How can a small helical protein grip a surface where exposed aromatic rings lie among polar groups and positive charges? The rings call for nonpolar cover, while their neighbours need partners to replace the water they lose. This is the problem posed by the KH-like domain of the GTPase Der from Nitrobacter winogradskyi.

Target sequence: RRVATALLNRWFQQAVAASPPPAVSGRRLKLNYATQTKARPPSFVVFCSRADAVPESYLRYLVNSLRETFDLAGTPIRITLREKA

Starting minibinder, 92 residues: DFKMLKKYKKKYLKFAKKGIKKYKKSGEAETIDGKAIILIEAFYNLMMDEEDNLSKKEQKEFEKEMMNFMIKVEKLQENPEEFEKFYKEMTS

Predicted starting complex, target first:
């Protein structure tokens, strides 16, 4: 299933606002945008300021929220982080 | 209309060509899905590279263009011929 980009990013902004990621080493972590790269399996990229600063538990939160919001229960979901080059 | 993208078109192209090289190794540069990511990632890199050089108004305009660009790429992916035309335009 492909999730429309506008819906995906509305979900993404709401999910981040509801539970902001923790600051790491006194630095702010920005999660800017999400885009879906593949429909099968559903694969997503999250653009962020620091990929290595995103806790594994926070990625799990995003996957669980994404799966629930778009009815992807029982579907393997992949989220890859991309930071500024 | 993408005014901010046009203003920084040279830098966008630089990021797009870097993305082409990056994704060529995996073979993703030859798929529509991979080409879409090349275009979108180049825009993100451009926007982040210019972030500190922009007024708040310009930053908001760039952010709006980023969203519209992602939506445009998504729509073009529905038509491979139109997508390939756009991809060649943006990467040359």
């Amino acid at each position: 299933r492909r999730v429309a980009t506008a819906l995906l990013n509305r979900w993404f902004q709401q999910a981040v606002a509801a539970s902001p990621p923790p600051a790491v080493s006194g630095r702010r972590l920005k999660l800017n945008y999400a885009t879906q790269t593949k429909a099968r399996p559903p694969s997503f990229v999250v653009f962020c300021s620091r990929a290595d600063a995103v806790p594994e538990s926070y990625l799990r939160y995003l996957v669980n929220s994404l799966r629930e919001t778009f009815d992807l229960a029982g579907t393997p979901i992949r989220i890859t982080l991309r930071e500024k080059a | 209309d993408f005014k901010m993208l046009k203003k920084y078109k040279k830098k966008y192209l630089k990021f797009a060509k870097k993305g082409i090289k990056k994704y060529k190794k995996s073979g993703e540069a030859e798929t529509i899905d991979g080409k879409a990511i090349i275009l979108i990632e180049a825009f993100y890199n451009l926007m982040m590279d210019e972030e500190d050089n922009l007024s708040k108004k310009e930053q908001k305009e760039f952010e709006k263009e980023m969203m519209n660009f992602m939506i445009k790429v998504e729509k073009l992916q529905e038509n491979p011929e139109e997508f390939e035309k756009f991809y060649k335009e943006m990467t040359s």

At the outset, the binder's second helix lies across the target's strands, near Tyr33, Thr37, Phe47 and Arg82. Its third helix reaches target Tyr33 and the helix bearing Thr5 and Asn9, and its first helix approaches target Arg82. Each step mutates the parent, meaning the best design so far. All structures and outcomes here are predictions of a model, and none has been checked by experiment.

Q: What does L13K/K22E do in the binder's first helix?

A: The design is more likely to bind, by the model, and becomes the parent. Binder Lys22 holds a positive charge near target Arg82, and Glu22 replaces that repulsion with a salt bridge. Position 13 has no lasting target contact either way. The charge reversal is a plausible cause, although the mutations are not tested separately.

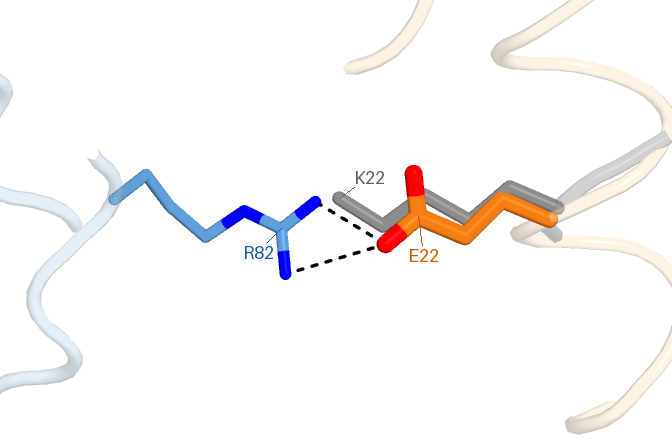
K22E beside target Arg82, with the old side chain gray, the new one orange and target residues blue. Dashes in these pictures mark polar contacts in a single prediction; the text counts only contacts that most of the models share.

Q: What comes of E41Y in the second helix?

A: The model rates binding more likely, so Tyr41 is carried forward. Binder Glu41 rests against target Phe47 and pairs with Arg82. Tyrosine gives up the salt bridge, but lies against both residues and hydrogen-bonds to the backbone of target Glu83. In this parent, that seems a worthwhile exchange.

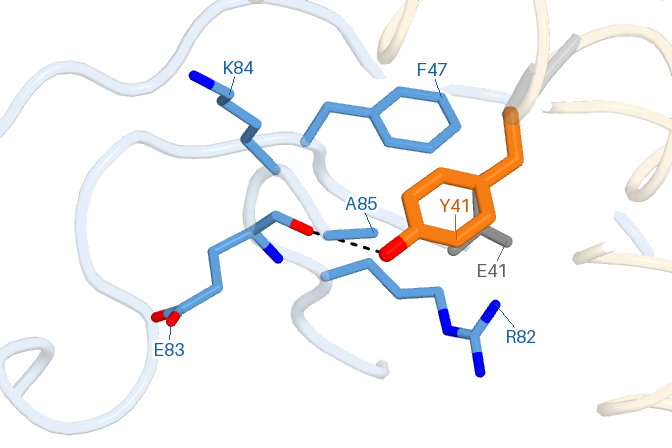
E41Y with target Phe47, Arg82 and Glu83.

Q: How does Y12F/Y41E/V73I/T91I fare?

A: It is predicted to be less likely to bind, and the parent stays. Binder Glu41 regains its salt bridge to target Arg82 but loses the tyrosine's packing there and the bond to Glu83. The other positions make no steady target contact, so undoing the previous step is the suspected cause.

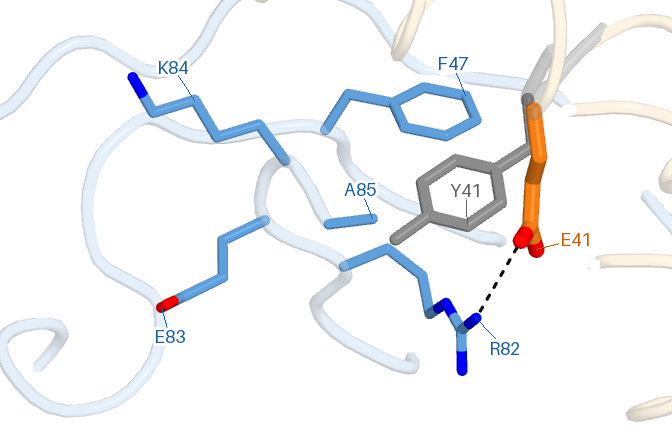
Y41E with target Phe47, Arg82 and Glu83.

Q: What about T91I alone?

A: The modelled chance of binding is about the same, and the parent is kept. This fourth-helix position does not engage the target as either threonine or isoleucine. Contacts appear elsewhere, including a salt bridge from binder Glu51 to target Lys30, without evident benefit.

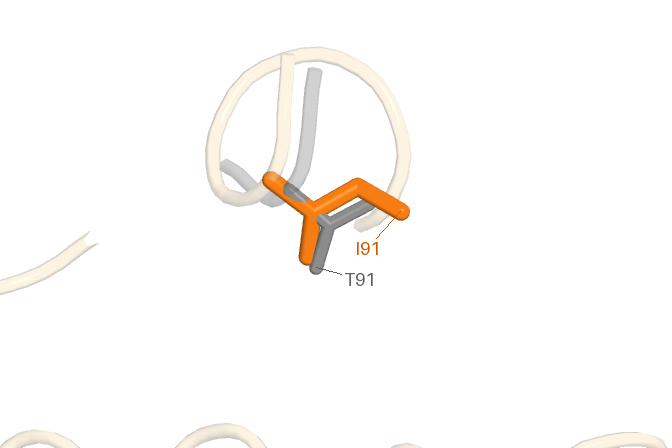
T91I, with no target residue near enough to draw.

Q: What happens with Y44R/E74S?

A: Binding becomes far less likely, by the model, and the pair is dropped. In the parent's second helix, Tyr44 nestles against target Asn32, Tyr33 and Phe47, hydrogen-bonding to Asn32 and the Cys48 backbone. In its third helix, Glu74 bonds to the side chain and backbone of target Thr5. The mutant cannot be placed reliably, so its contacts are unknown. Arginine lacks the ring and serine lacks the reach, and either could matter.

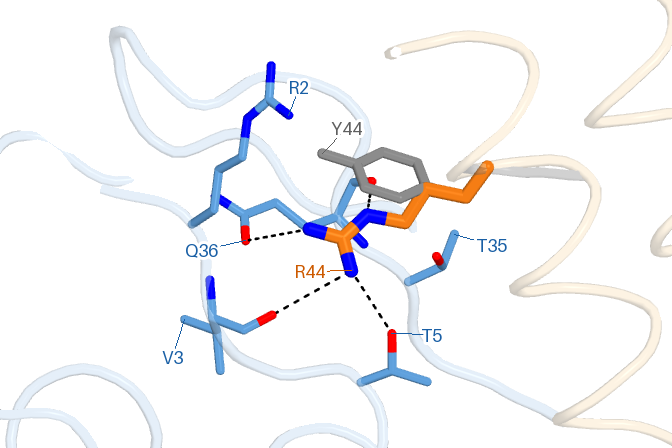
Y44R, with the old binder overlaid on the new pose, near target Arg2, Thr5 and Thr35.

Q: Where does D33S/Y44W/M67Y/Q77E lead?

A: To a design the model finds far less likely to bind, which is set aside. Binder Trp44 touches a broad patch but lacks the tyrosine's hydrogen bonds, and Tyr67 leaves target Tyr33 for Ala6. Binder Ser33 loses the salt bridge to target Arg2, while Glu77 forms one. The bridge from binder Glu22 to target Arg82 also disappears. The new contacts apparently cannot make up for the old, though no single mutation can be blamed.

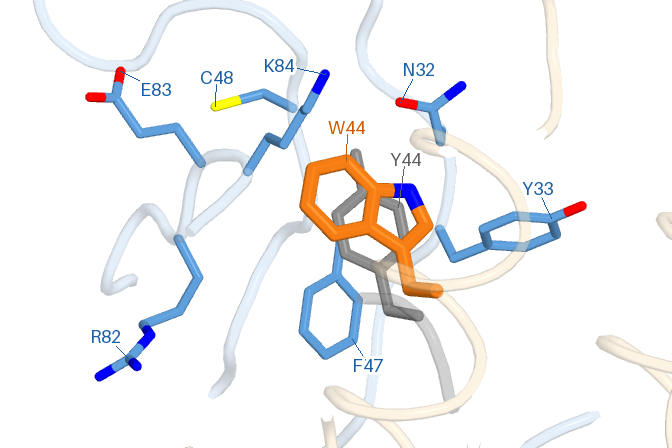
Y44W among target Asn32, Tyr33, Phe47 and Cys48.

Q: What is the effect of V73I by itself?

A: The design is about as likely to bind as the parent, by the model, and Val73 stays. Although it belongs to the binder's third helix, this position makes no sustained contact with the target, with or without the extra carbon.

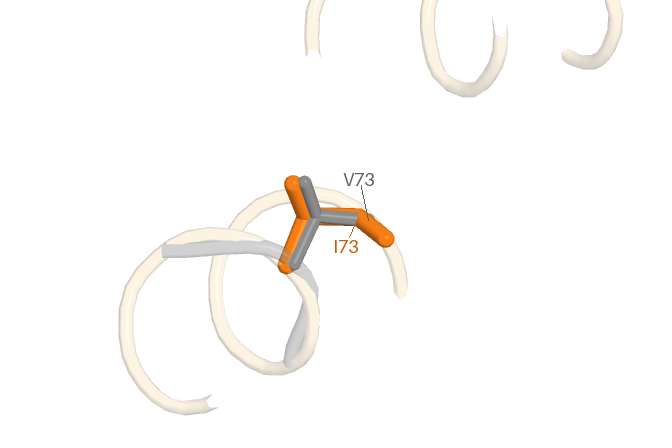
V73I, with no target residue within drawing distance.

Q: How does the design respond to D33Q/Y44S/E63M/M70H?

A: Its predicted likelihood of binding falls sharply, so the parent stands. The mutations remove the charge that pairs binder Asp33 with target Arg2, the ring of Tyr44, and the methionine that covers target Thr5 and Tyr33. Binder Glu63 only grazes that tyrosine to begin with. Lost nonpolar cover may contribute, but there is no trustworthy bound structure to show it.

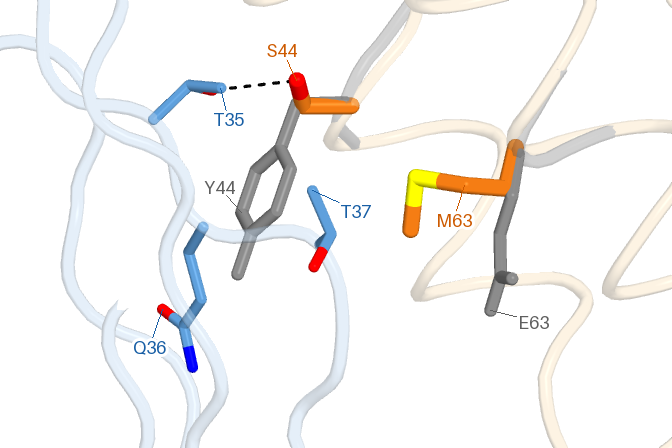
Y44S/E63M, with the old binder superimposed on the new pose, near target Thr35, Gln36 and Thr37.

Q: What does E74D do?

A: It makes the design less likely to bind, by the model, and is not kept. Binder Asp74 retains the charge and the hydrogen bonds to target Thr5, but no longer rests against Ala4. Binder Ile71 picks up a contact with target Ala6. Glutamate's extra methylene seems to give a better fit in this parent, even though the polar partners are the same.

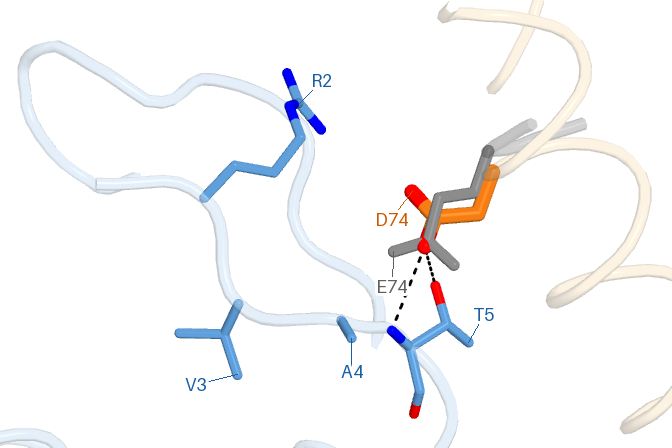
E74D beside target Arg2, Val3, Ala4 and Thr5.

Q: And the combination Y41E/E74D?

A: The model judges it far less likely to bind, and it is discarded. The binder loses the bond from Tyr41 to target Glu83 and the contact from Glu74 to target Ala4. Binder Glu22 also parts from target Arg82, and Ile71 from target Thr5, though some packing is gained elsewhere. Each substituted residue is the less favored option in a single-mutation comparison, and their costs appear to accumulate.

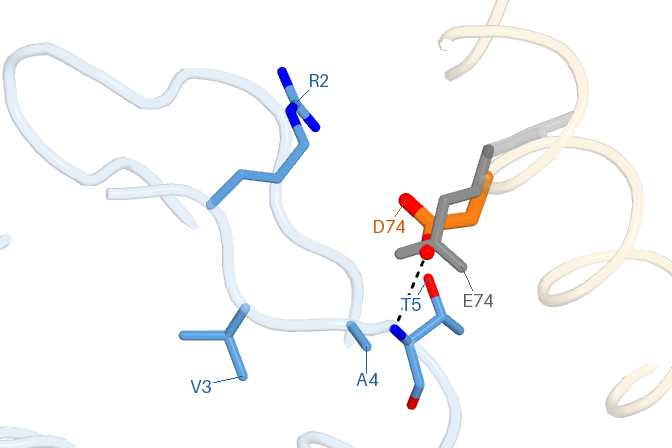
E74D in the double mutant, with target Arg2 through Thr5.

Q: What comes of Y12F/I37F/Y41E/E89K?

A: This design is more likely to bind, by the model, and takes over as parent. In the second helix, binder Ile37 touches target Thr37 and Val45, whereas Phe37 also reaches Thr35 and Phe47. Binder Glu41 returns to its salt bridge with target Arg82, and positions 12 and 89 have no stable target contact. Wider coverage of the strands by the ring is a reasonable explanation, since Y12F and Y41E also appear in an earlier losing step, but I37F is not isolated.

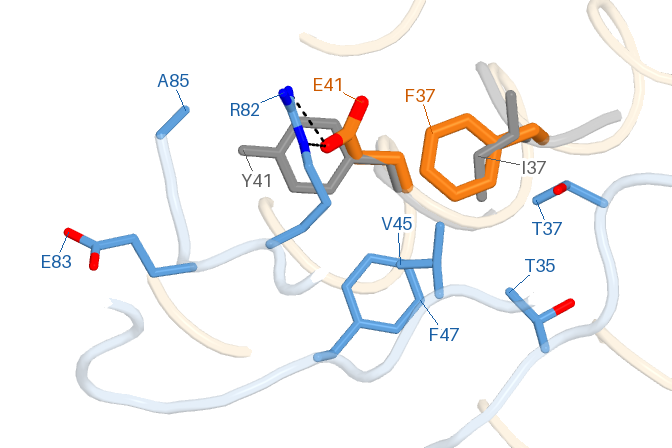
I37F/Y41E with target Thr35, Thr37, Val45, Phe47 and Arg82.

Q: How does Y23H/Y87F compare?

A: Predicted binding is about equally likely, so the parent remains. In the first helix, binder Tyr23 hydrogen-bonds to target Arg82, which His23 merely brushes. Position 87 stays out of steady contact. The hydrogen bond seems to add little, perhaps because the arginine already has acidic partners.

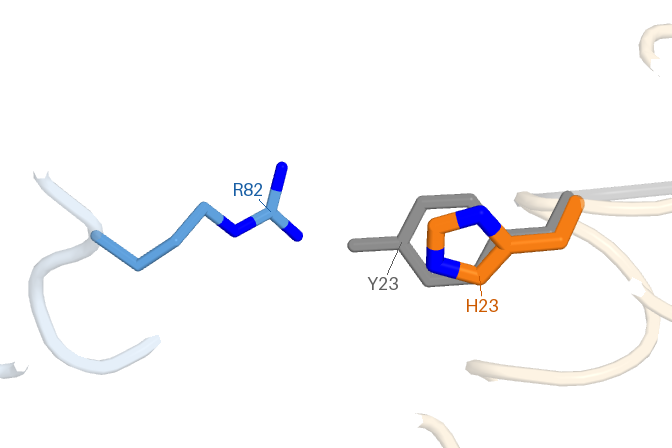
Y23H next to target Arg82.

Q: What happens with N45Y/E63L/M70N/E74M?

A: By the model, the result is far less likely to bind, and it is rejected. In the parent, Asn45 bonds to the backbone of target Ala85, Met70 covers target Thr5 and Tyr33, and Glu74 bonds to Thr5. Binder Glu63 is marginal. No dependable arrangement emerges for the mutant. Making a nonpolar contact polar at 70 and doing the reverse at 74 could both hurt, but their shares are unknown.

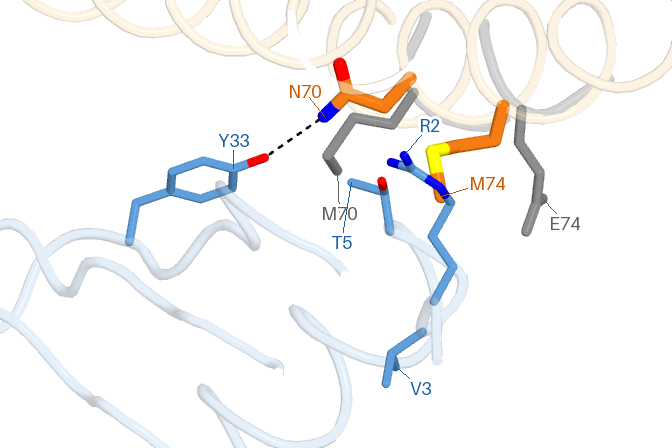
M70N/E74M, with the old binder laid over the new pose, near target Arg2, Thr5 and Tyr33.

Q: What does Y23V do on its own?

A: The computed likelihood of binding hardly moves, and the parent keeps Tyr23. Valine gives up the contact with target Arg82, while binder Glu51 gains a salt bridge to target Lys30. Together with the histidine variant, this suggests that the hydrogen bond from position 23 is dispensable.

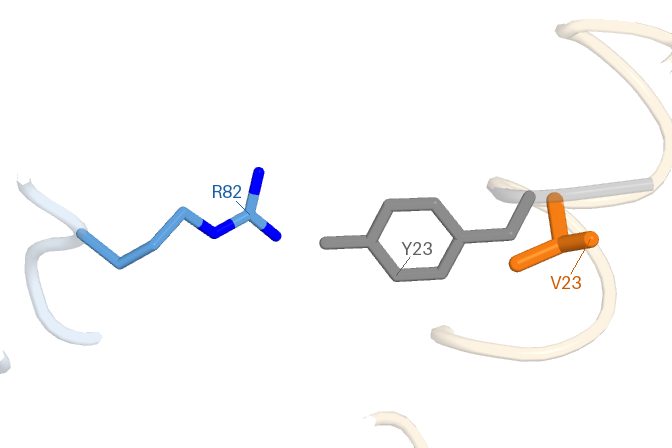
Y23V next to target Arg82.

Q: How does E41D/Y44W/N45D/M67F turn out?

A: Binding is far less likely in the model, and the parent is unchanged. Binder Asp41 and Asp45 both pair with target Arg82, but Glu22 and Tyr23 let go of it, and binder positions 37 and 41 lose touch with target Phe47. Binder Trp44 bonds to the target backbone at Glu83 in place of the bonds to Asn32 and Cys48, while Phe67 leaves target Tyr33. Extra acid near the arginine apparently cannot offset this combined rearrangement.

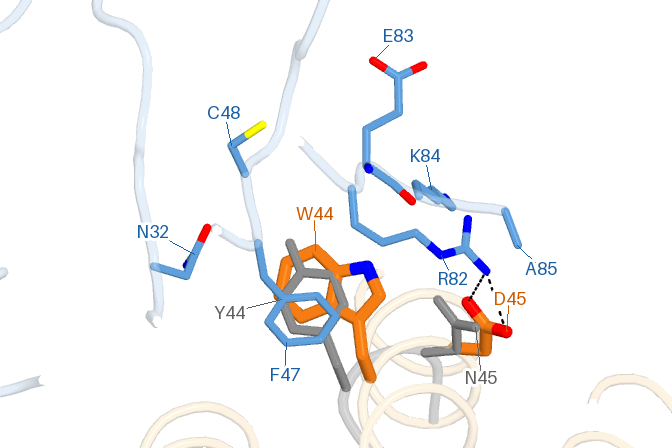
Y44W/N45D with target Asn32, Phe47, Cys48, Arg82 and Glu83.

Q: What about M47F/E63M/I71S/E74T?

A: The model finds it far less likely to bind, and it goes no further. The parent's Met47 leans on target Tyr33, which Glu63 skims, while Ile71 and Glu74 hold target Thr5. Shorter side chains at 71 and 74 might loosen that hold, but the mutant's placement is too uncertain for contacts to explain the result.

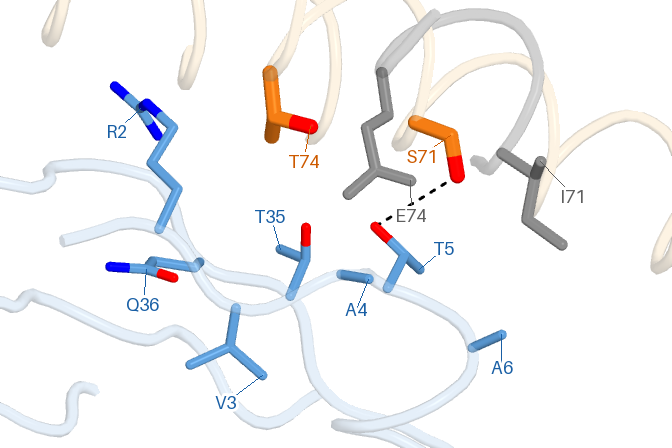
I71S/E74T with target residues including Ala4, Thr5 and Ala6.

Q: What is the effect of M70W?

A: The design is less likely to bind, according to the model, so Met70 stays. Binder Trp70 keeps the contacts with target Thr5 and Tyr33 and adds Phe47. Despite other gains, binder Tyr44 loses its packing against target Asn32 and its bond to Cys48, and Glu74 loses its packing against target Thr5. The bulky ring appears to gain its place at the expense of neighbouring contacts.

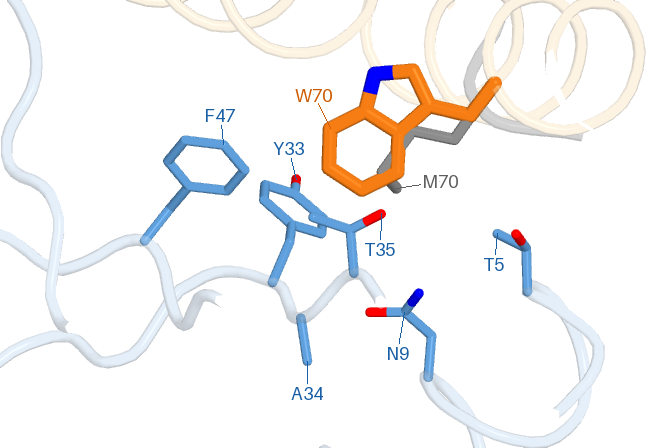
M70W among target Thr5, Asn9, Tyr33 and Phe47.

Q: Where does V73I/E74D/E82K/K89E lead?

A: To roughly the same predicted chance of binding, with no change of parent. Binder Asp74 again keeps the bonds to target Thr5 and loses Ala4, while the other mutated positions lack steady target contacts. Binder Asp33 gains a contact with target Thr37. The contacts do not clearly explain why the earlier cost of E74D is absent in this background.

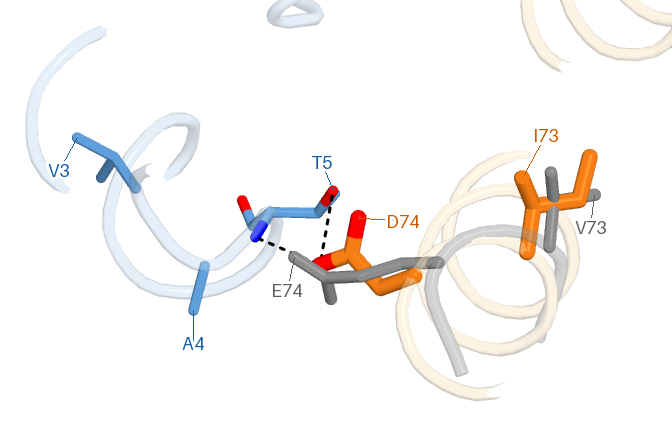
V73I/E74D beside target Val3, Ala4 and Thr5.

Q: How does D1E/E41Y/F62M/Q77E fare?

A: It is less likely to bind, by the model, and is not adopted. Binder Tyr41 makes the same contacts as before, Glu77 pairs with target Arg2, and positions 1 and 62 have no settled target contact. Binder Phe37 now touches target Arg82, but Tyr23 loses its bond there and Tyr44 slips off target Tyr33. Tyr41 may suit a neighbouring Ile37 better than Phe37, though the accompanying mutations leave this open.

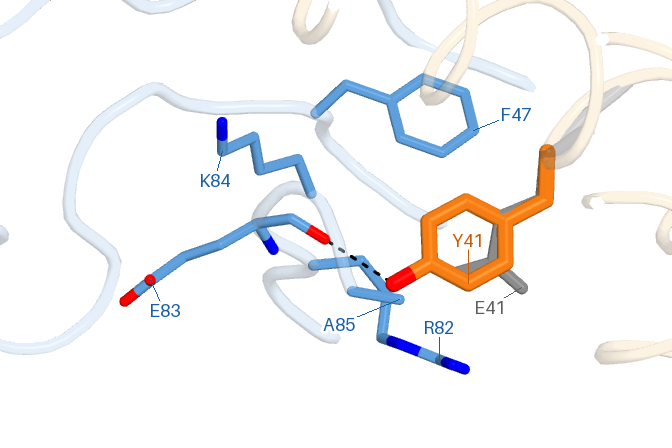
E41Y with target Phe47 and Arg82 through Ala85.

The best design overall comes from the Y12F/I37F/Y41E/E89K step and differs from the start by Y12F/L13K/K22E/I37F/E89K. By the model, it is far more likely to bind than the starting design, and its interface is predicted with confidence.

Final sequence: DFKMLKKYKKKFKKFAKKGIKEYKKSGEAETIDGKAFILIEAFYNLMMDEEDNLSKKEQKEFEKEMMNFMIKVEKLQENPEEFEKFYKKMTS

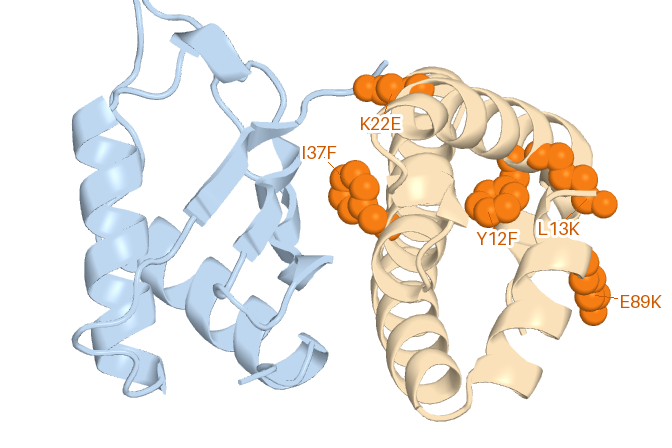
The whole final complex, with the target pale blue, the binder pale orange and side chains that differ from the start as orange spheres.

The predictions favor a binder that covers the target's strands with closely fitting rings. Binder Phe37 spans target Thr35, Thr37, Val45 and Phe47, while Tyr44 combines packing with hydrogen bonds to target Asn32 and Cys48. Every replacement of Tyr44 belongs to a design far less likely to bind in the model, though always alongside other mutations. Flexible binder methionines at 47, 66, 67 and 70 surround target Tyr33.

At the edges, the predictions favor acidic partners: binder Glu22 for target Arg82, and Glu74 for target Thr5, where aspartate is at best tolerated. Binder Asp33 remains paired with target Arg2. Position 41 depends on context, with tyrosine preferred beside Ile37 and glutamate present in the best design beside Phe37. Binder positions 23, 73 and 91 accept the substitutions tried singly. The predictions argue against a positive charge facing target Arg82, tryptophan at binder positions 44 or 70, and new contacts that displace well-fitting ones.